Tuning a minibinder against a Chloroflexota SDR oxidoreductase

The target, an SDR family NAD(P)-dependent oxidoreductase from a Chloroflexota bacterium (possibly just one domain of it): MQQRESAIYQRVWFITGSSGGLGRALSEAILARGERAVVTGRTPERVRDLIVRYPAQALVLELDVTRQDQVHTVVREAIERFGQIDVLVNIDSFSEGLAKEVGPLRIKVITIDPASNNGHPANEVANDIIATVDADSVAIR

The 67-residue starting binder: SWLKNLRAFYKAKTVEELLKAYEELMKSYREEFKDLKEDGITEEEKKNFEKYIFEERKIRKKKLEAQ

Structure prediction before any mutation:
């Protein structure tokens, strides 16, 4: 195992729209790398198995990003569970409420329109997203 | 559902709430994951989850007792 895996293991990703193919593929890729993920969406039952497979790394929560009460609660629960949020991936429509909630946290924010990735396998797009974040993290360090 | 019970487990504010939430969580988890093959979850993964939740119960119980 490479010595740098401990630094990657520390990151916490917050992912909206995770019940869809891209969101699930991204969540699986993050968790398989040993990183932590708050996996959110409107139908959390479709990704509940990730908690069983990665109990120390995964948190699955229902989130409708248009409901500000849910946004506030889910972000607080994520911080309480993992102590931090490092990356936000918006797969659903952009939410002004979510942007306001995480703004003070100085985190990386990535917005993905699933339609703009038409024709590419979900796992391939997920790996590209991770590679983009890794490139920024190395530059920042 | 066991997701709601898991959330209640993490949110418990007293030892009594914690232990009740643990019991409800494990009951609902076992009922909802009876058919391991259809869920794609291995027996080892199930055992690791159960062990993890049991250890979390111990940690959280100690924290609540120290209040």
């Amino acid at each position: 195992m490479q010595q740098r895996e401990s630094a990657i293991y520390q990151r916490v990703w917050f992912i909206t729209g995770s019940s869809g193919g891209l969101g699930r593929a991204l969540s699986e890729a993050i968790l398989a790398r040993g990183e932590r993920a708050v996996v959110t969406g409107r139908t959390p039952e479709r990704v509940r198995d990730l908690i069983v497979r990665y109990p120390a790394q995964a948190l699955v929560l229902e989130l409708d990003v248009t409901r500000q009460d849910q946004v506030h609660t889910v972000v607080r629960e994520a911080i309480e569970r993992f102590g931090q949020i490092d990356v936000l991936v918006n797969i659903d429509s952009f939410s002004e409420g979510l942007a306001k909630e995480v703004g003070p946290l100085r985190i990386k924010v990535i917005t993905i329109d699933p339609a703009s990735n038409n024709g590419h396998p979900a796992n391939e797009v997920a790996n590209d997203i991770i590679a983009t974040v890794d490139a920024d993290s190395v530059a920042i360090r | 559902s066991w997701l709601k019970n898991l959330r209640a487990f993490y949110k418990a504010k007293t030892v009594e709430e914690l232990l009740k939430a643990y019991e409800e969580l494990m009951k609902s988890y076992r009922e909802e994951f009876k058919d391991l093959k259809e869920d794609g979850i291995t027996e080892e993964e199930k055992k690791n989850f159960e062990k993890y939740i049991f250890e979390e119960r111990k940690i959280r119980k100690k924290k609540l007792e120290a209040q």

The site on the target took in a helical stretch carrying P44, E45, R48, D49, I51, V52 and R53, a loop with P55 and A56, strand residues L59 and L61, and another helix carrying T73, V74, E77 and R81. This was a hydrophobic patch interspersed with charges, and the binder met it with three helices and a loop. All structures and binding effects below came from a prediction model, not from experiments. Each round made one change to the incumbent, meaning the best design up to that point.

Round 1. After R to N at position 7, the predicted interface was less stable than that of the starting design. In the binder's first helix, R7 had rested against target L61 and E77 and formed a salt bridge with E77. Asparagine only grazed target L59, L61 and E77. It probably lacked both the reach to pack there and the charge to pair with the glutamate.

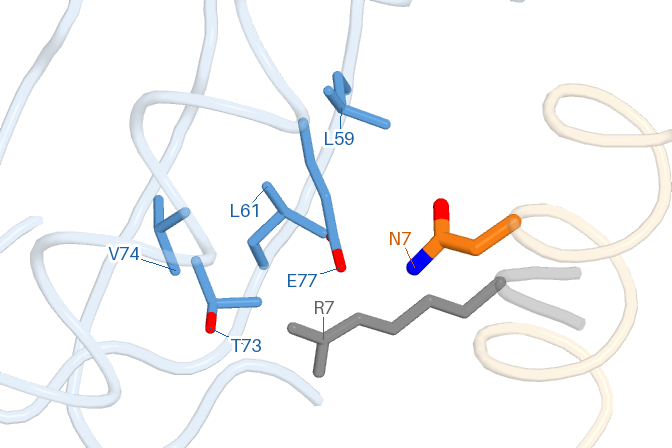
R to N at position 7, with the old side chain in gray, the new one in orange, and target L59, L61, T73, V74 and E77 in blue. The close-ups each come from a single predicted structure, whose polar contacts are dashed; a bond that most other predictions lack is treated as absent in the text.

Round 2. With Y to Q at position 10, the binder was predicted to hold the target less tightly than the incumbent did. The tyrosine, also in the first helix, had lain against target R81, whereas glutamine made only glancing contact with R81 and L59. An arginine offers a hydrocarbon stem and a flat face, which a flexible polar side chain may have covered poorly.

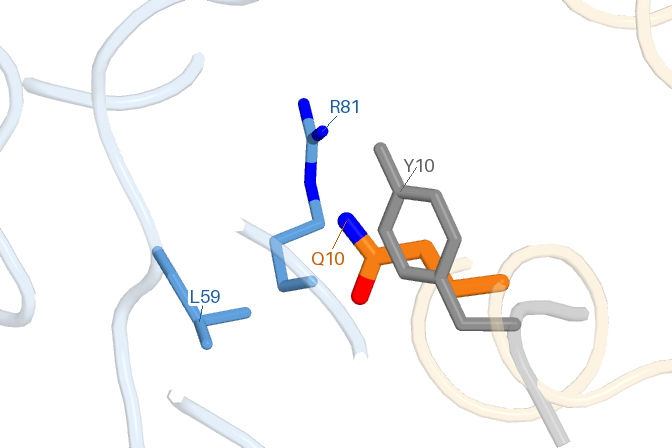
Y to Q at position 10, beside target L59 and R81.

Round 3. The model suggested that I to F at position 41 lowered affinity. This binder loop residue touched target D49 and V52 both before and after, so its contacts did not explain the loss. The ring may simply have fitted less comfortably than the compact, branched isoleucine.

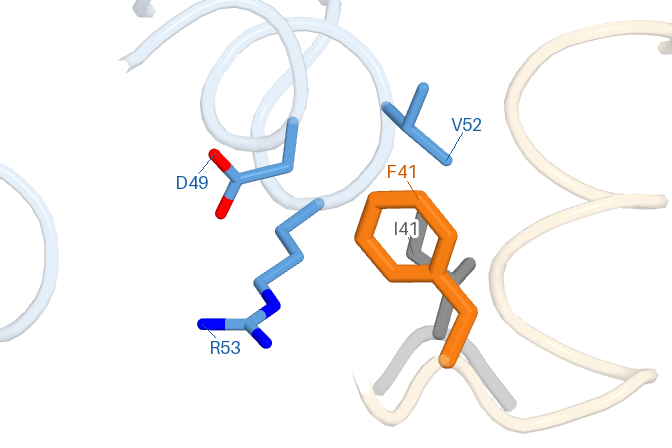
I to F at position 41, with target D49, V52 and R53.

Round 4. K to E at position 20 was predicted to be roughly neutral for binding. Neither side chain at this second-helix position kept any steady contact with the target, which was presumably why even a charge reversal mattered so little. The incumbent stayed, as it did after any tie.

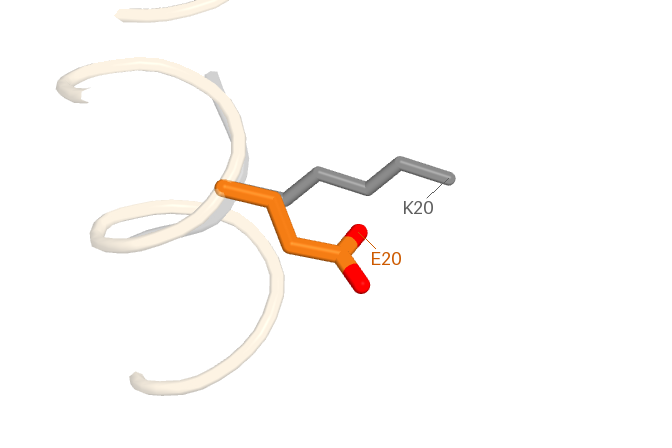
K to E at position 20, with no target residue near enough to draw.

Round 5. By the model's reckoning, Y to L at position 52 made a weaker binder. From the third helix, the tyrosine had covered target P55 and A56 and hydrogen-bonded to target R81. Leucine still met both loop residues but could not make the hydrogen bond, suggesting that the hydroxyl, or the ring that positioned it, contributed.

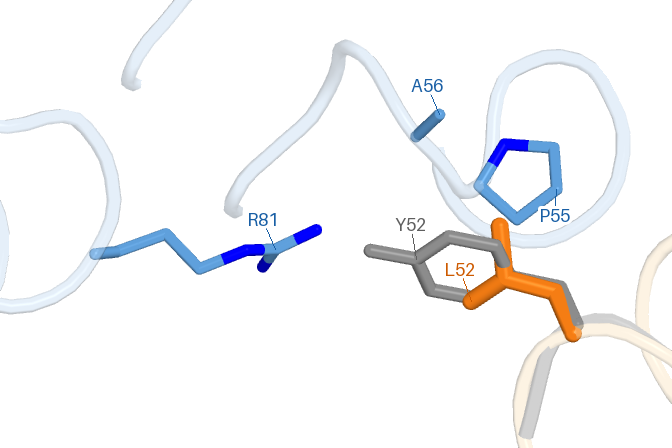
Y to L at position 52, with target P55, A56 and R81.

Round 6. The change was K to R at position 11, and the computed hold on the target was neither tighter nor looser. Arginine preserved this first-helix position's salt bridge to target E77 and added packing against it, but also brought its charge near target R76. The gain and the repulsion may have cancelled.

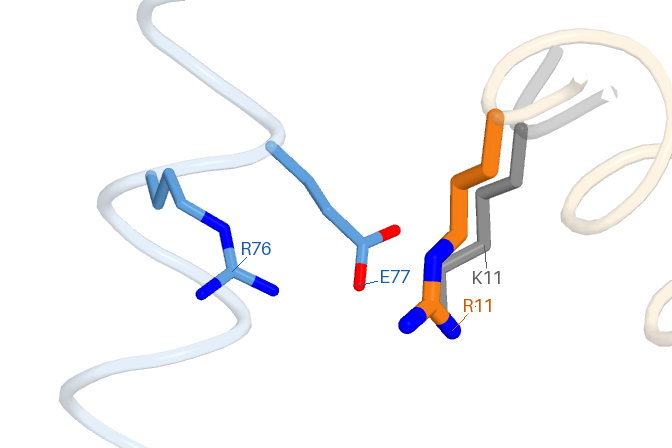
K to R at position 11, next to target R76 and E77.

Round 7. After Y to L at position 10, the modelled interface was about as stable as before. Leucine leaned on target R81 as tyrosine had. Set beside the glutamine result, this suggested that the position needed nonpolar bulk, though not necessarily a ring or a hydroxyl.

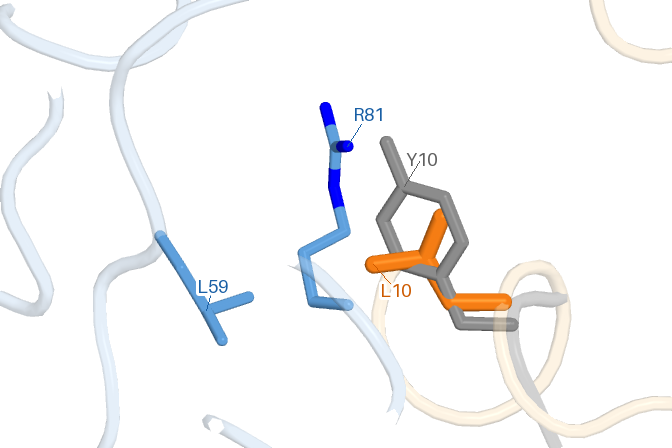
Y to L at position 10, with target L59 and R81.

Round 8. The variant with L to Y at position 3 was predicted to bind about as tightly as the incumbent. Near the start of the first helix, leucine had sat against target P44, E45 and R48. Tyrosine instead reached target I51 and V60 and hydrogen-bonded to the V60 backbone, apparently an even trade.

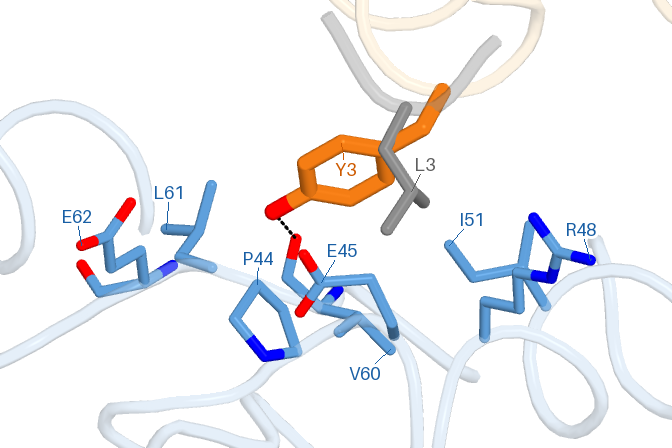
L to Y at position 3, among target residues including P44, E45, R48, I51 and V60.

Round 9. The model suggested that F to M at position 49 left affinity about where it was. Methionine kept this third-helix position's contacts with target I51 and V52 and also reached P55. A flexible hydrophobic chain seemed able to stand in for the ring on this nonpolar surface.

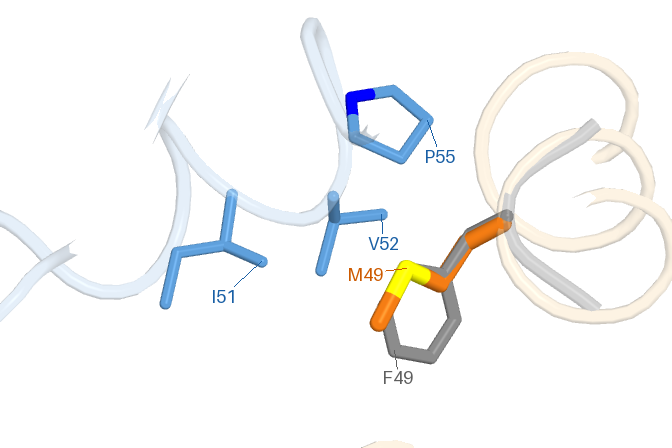
F to M at position 49, with target I51, V52 and P55.

Round 10. Y to E at position 52 was predicted to be detrimental to binding. A glutamate might have seemed a natural partner for target R81, but no salt bridge appeared. It retained contact with target P55 while losing A56 and the hydrogen bond to R81. As with leucine, the likely problem was that tyrosine supplied packing and a far-reaching polar tip together.

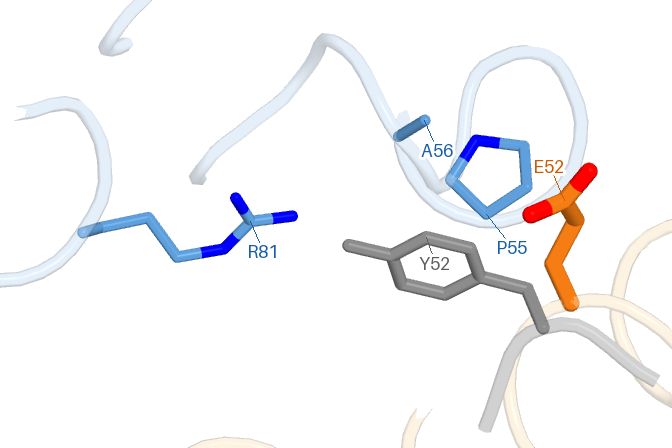
Y to E at position 52, with target P55, A56 and R81.

Round 11. By the model's reckoning, F to N at position 33 made a stronger binder, and it became the incumbent. Phenylalanine in the second helix had pressed against target R48 and V52, while asparagine had no lasting target contact. Target R48 switched its salt bridge from binder E32 to binder D39, binder F49 gained target P55, and binder I41 lost target V52. Removing the ring may have let the neighbouring residues settle more favorably. Binder E32 also stopped crowding the like charge of target E45, but that had happened in losing and tied rounds too, so it could not explain the gain alone.

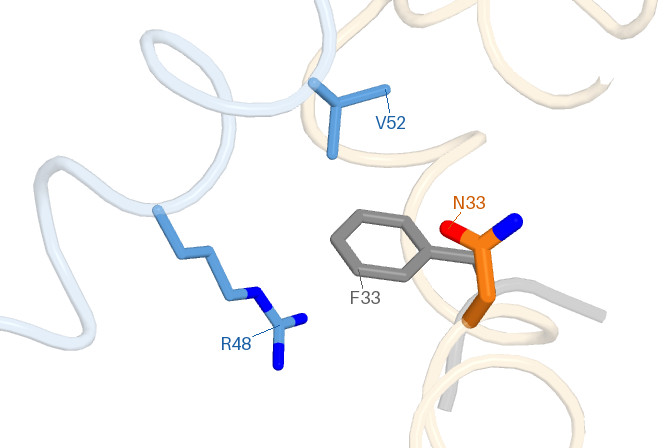
F to N at position 33, with target R48 and V52.

Round 12. The change was D to L at position 39, and the predicted hold was far looser, to the point that the model could not place the binder with confidence. In the new incumbent, this loop aspartate had paired with target R48 while touching the like-charged target D49. Leucine removed that repulsion, but losing the salt bridge and putting a greasy group among charges probably cost more. An altered loop shape was also possible.

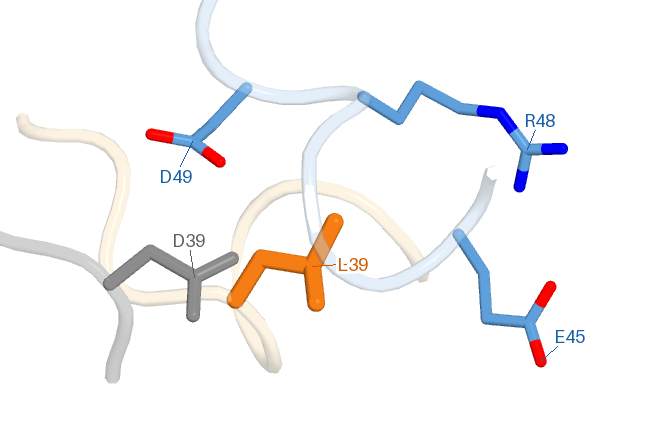
D to L at position 39, with target E45, R48 and D49.

Round 13. After N to P at position 5, the predicted interface was more stable, and the change was carried forward along with N33. Neither residue made steady contact with the target. Elsewhere, binder E32 regained its salt bridge to target R48 and binder I41 returned to target V52, while the bridges from binder D39 to target R48 and binder E45 to target R53 disappeared. Proline restricts the backbone and can be tolerated near the start of a helix, so it may have helped position its neighbours, but the contacts gave no clear cause.

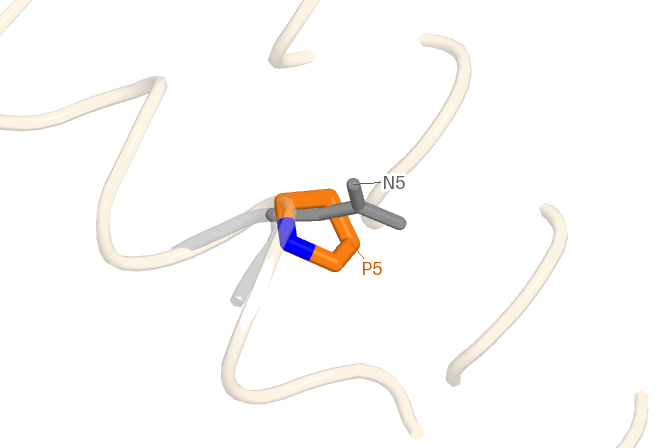
N to P at position 5, with no target residue within drawing distance.

Round 14. With I to W at position 41, the complex was predicted to be less tight than the incumbent's. Tryptophan touched target D49 and V52 just as isoleucine had, and binder E45 even recovered its salt bridge to target R53. Both aromatic replacements had now lost without changing partners, which hinted that this loop position was a poor fit for large rings.

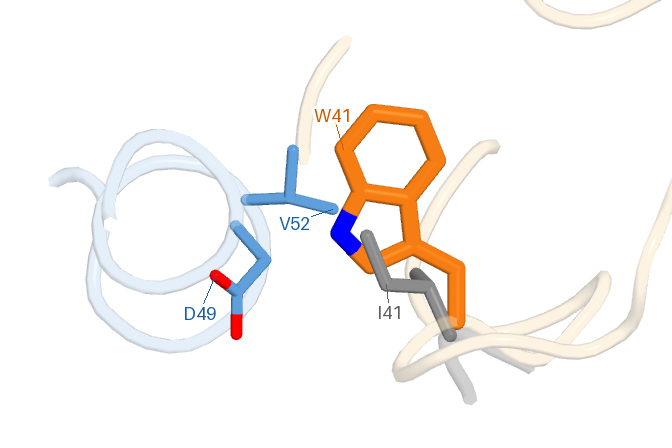
I to W at position 41, beside target D49 and V52.

Round 15. The model suggested that F to Y at position 49 left affinity lower than before. Tyrosine kept target I51 and V52 and added P55, the same set that methionine had touched without penalty in an earlier background. The hydroxyl was therefore a suspect, since burying a polar group against nonpolar residues is costly. Binder D39 also moved up against the like-charged target D49, and binder Y10 lost a contact that the incumbent made with target L59.

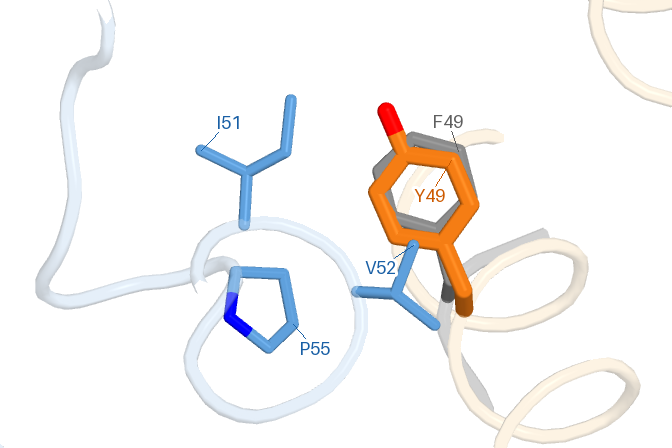
F to Y at position 49, with target I51, V52 and P55.

Round 16. K to E at position 34 was computed to be about neutral for binding and was not kept. This second-helix position had no steady target contact in either form. Salt bridges appeared from binder D35 and D39 to target R48 and from binder E45 to target R53, so extra charge pairs in a model did not necessarily mean a better design.

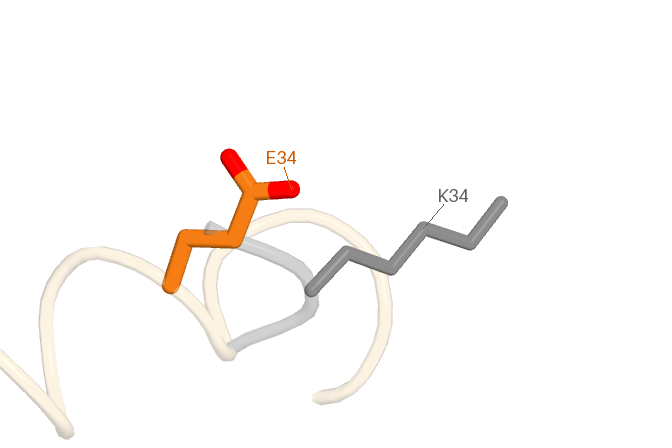
K to E at position 34, with the old binder laid onto the new pose and no target residue close enough to show.

Round 17. By the model's reckoning, K to Q at position 11 gave about as good a binder as the incumbent. Glutamine gave up the salt bridge to target E77 but still lay against it, and formed hydrogen bonds to target R76 and E80. These plausibly made up for the lost charge pair.

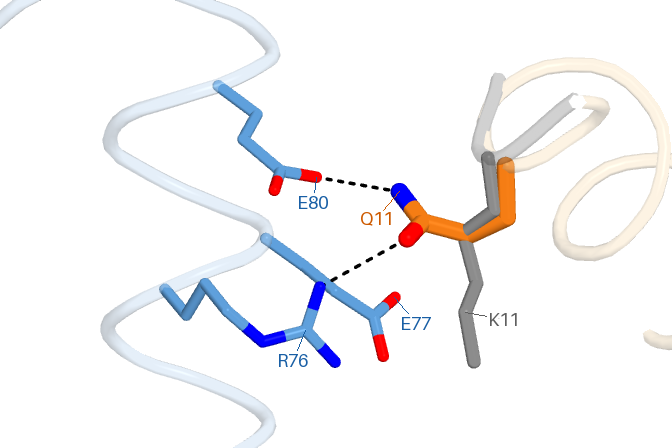
K to Q at position 11, with target R76, E77 and E80.

Round 18. The change was L to F at position 3, and the modelled hold loosened. Phenylalanine kept target P44 but left E45 and R48 for V60 and L61. Binder Y10 also lost target L59, while binder E45 gained a salt bridge to target R53. Tyrosine had earlier made a similar move and tied, perhaps because its backbone hydrogen bond repaid the lost packing, although that was against a different incumbent.

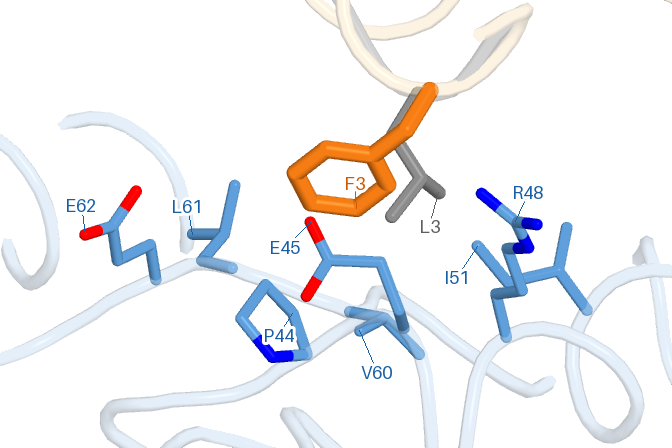
L to F at position 3, among target residues including P44, E45, R48, V60 and L61.

Round 19. After W to A at position 2, the predicted interface was far less stable, and no reliable binding arrangement emerged. The first-helix tryptophan had spanned target R48, I51 and V52. A methyl group could cover little of that surface, so the change probably removed a main anchor.

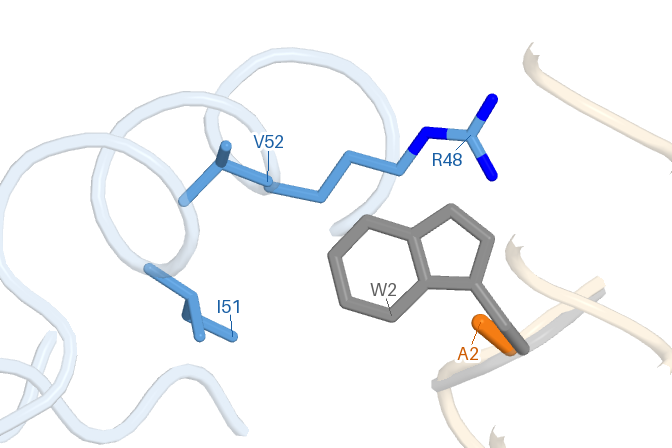
W to A at position 2, with the variant laid onto the earlier design's pose beside target R48, I51 and V52.

The best design overall combined F to N at position 33 with N to P at position 5, and had a confidently modelled interface and better predicted binding than the start: SWLKPLRAFYKAKTVEELLKAYEELMKSYREENKDLKEDGITEEEKKNFEKYIFEERKIRKKKLEAQ

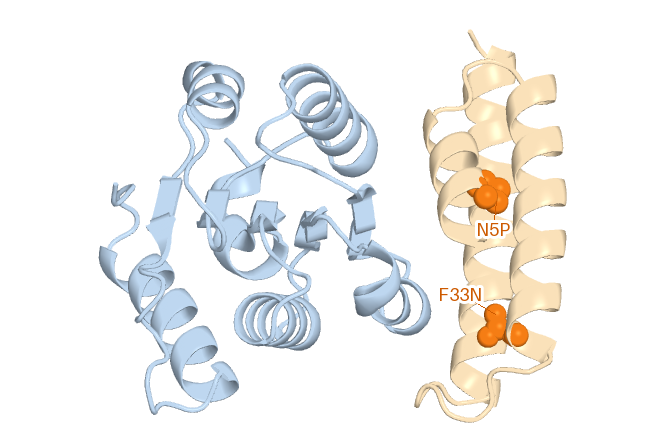
The final complex, with the target in pale blue, the binder in pale orange and the side chains that differ from the start as orange spheres.

Overall, the predictions favored hydrophobic cover for target I51 and V52: tryptophan at binder position 2, phenylalanine or methionine at 49, and compact isoleucine at 41, alongside the untested L6. Around that core they favored arginine at binder position 7 to reach target E77, tyrosine at 52 to span target P55, A56 and R81, and tyrosine or leucine at 10. Binder position 3 accepted leucine or tyrosine, and 11 accepted lysine, arginine or glutamine. Both gains came from binder residues with no steady target contact, N33 and P5, so the way the interface was presented seemed to matter too.

The predictions argued most strongly against cutting binder W2 down to alanine or, in the N33 design, replacing binder D39 with leucine. They also disfavored a short neutral side chain at binder position 7, glutamine at 10, large rings at 41, a hydroxyl on the ring at 49, phenylalanine at 3, and leucine or glutamate at 52.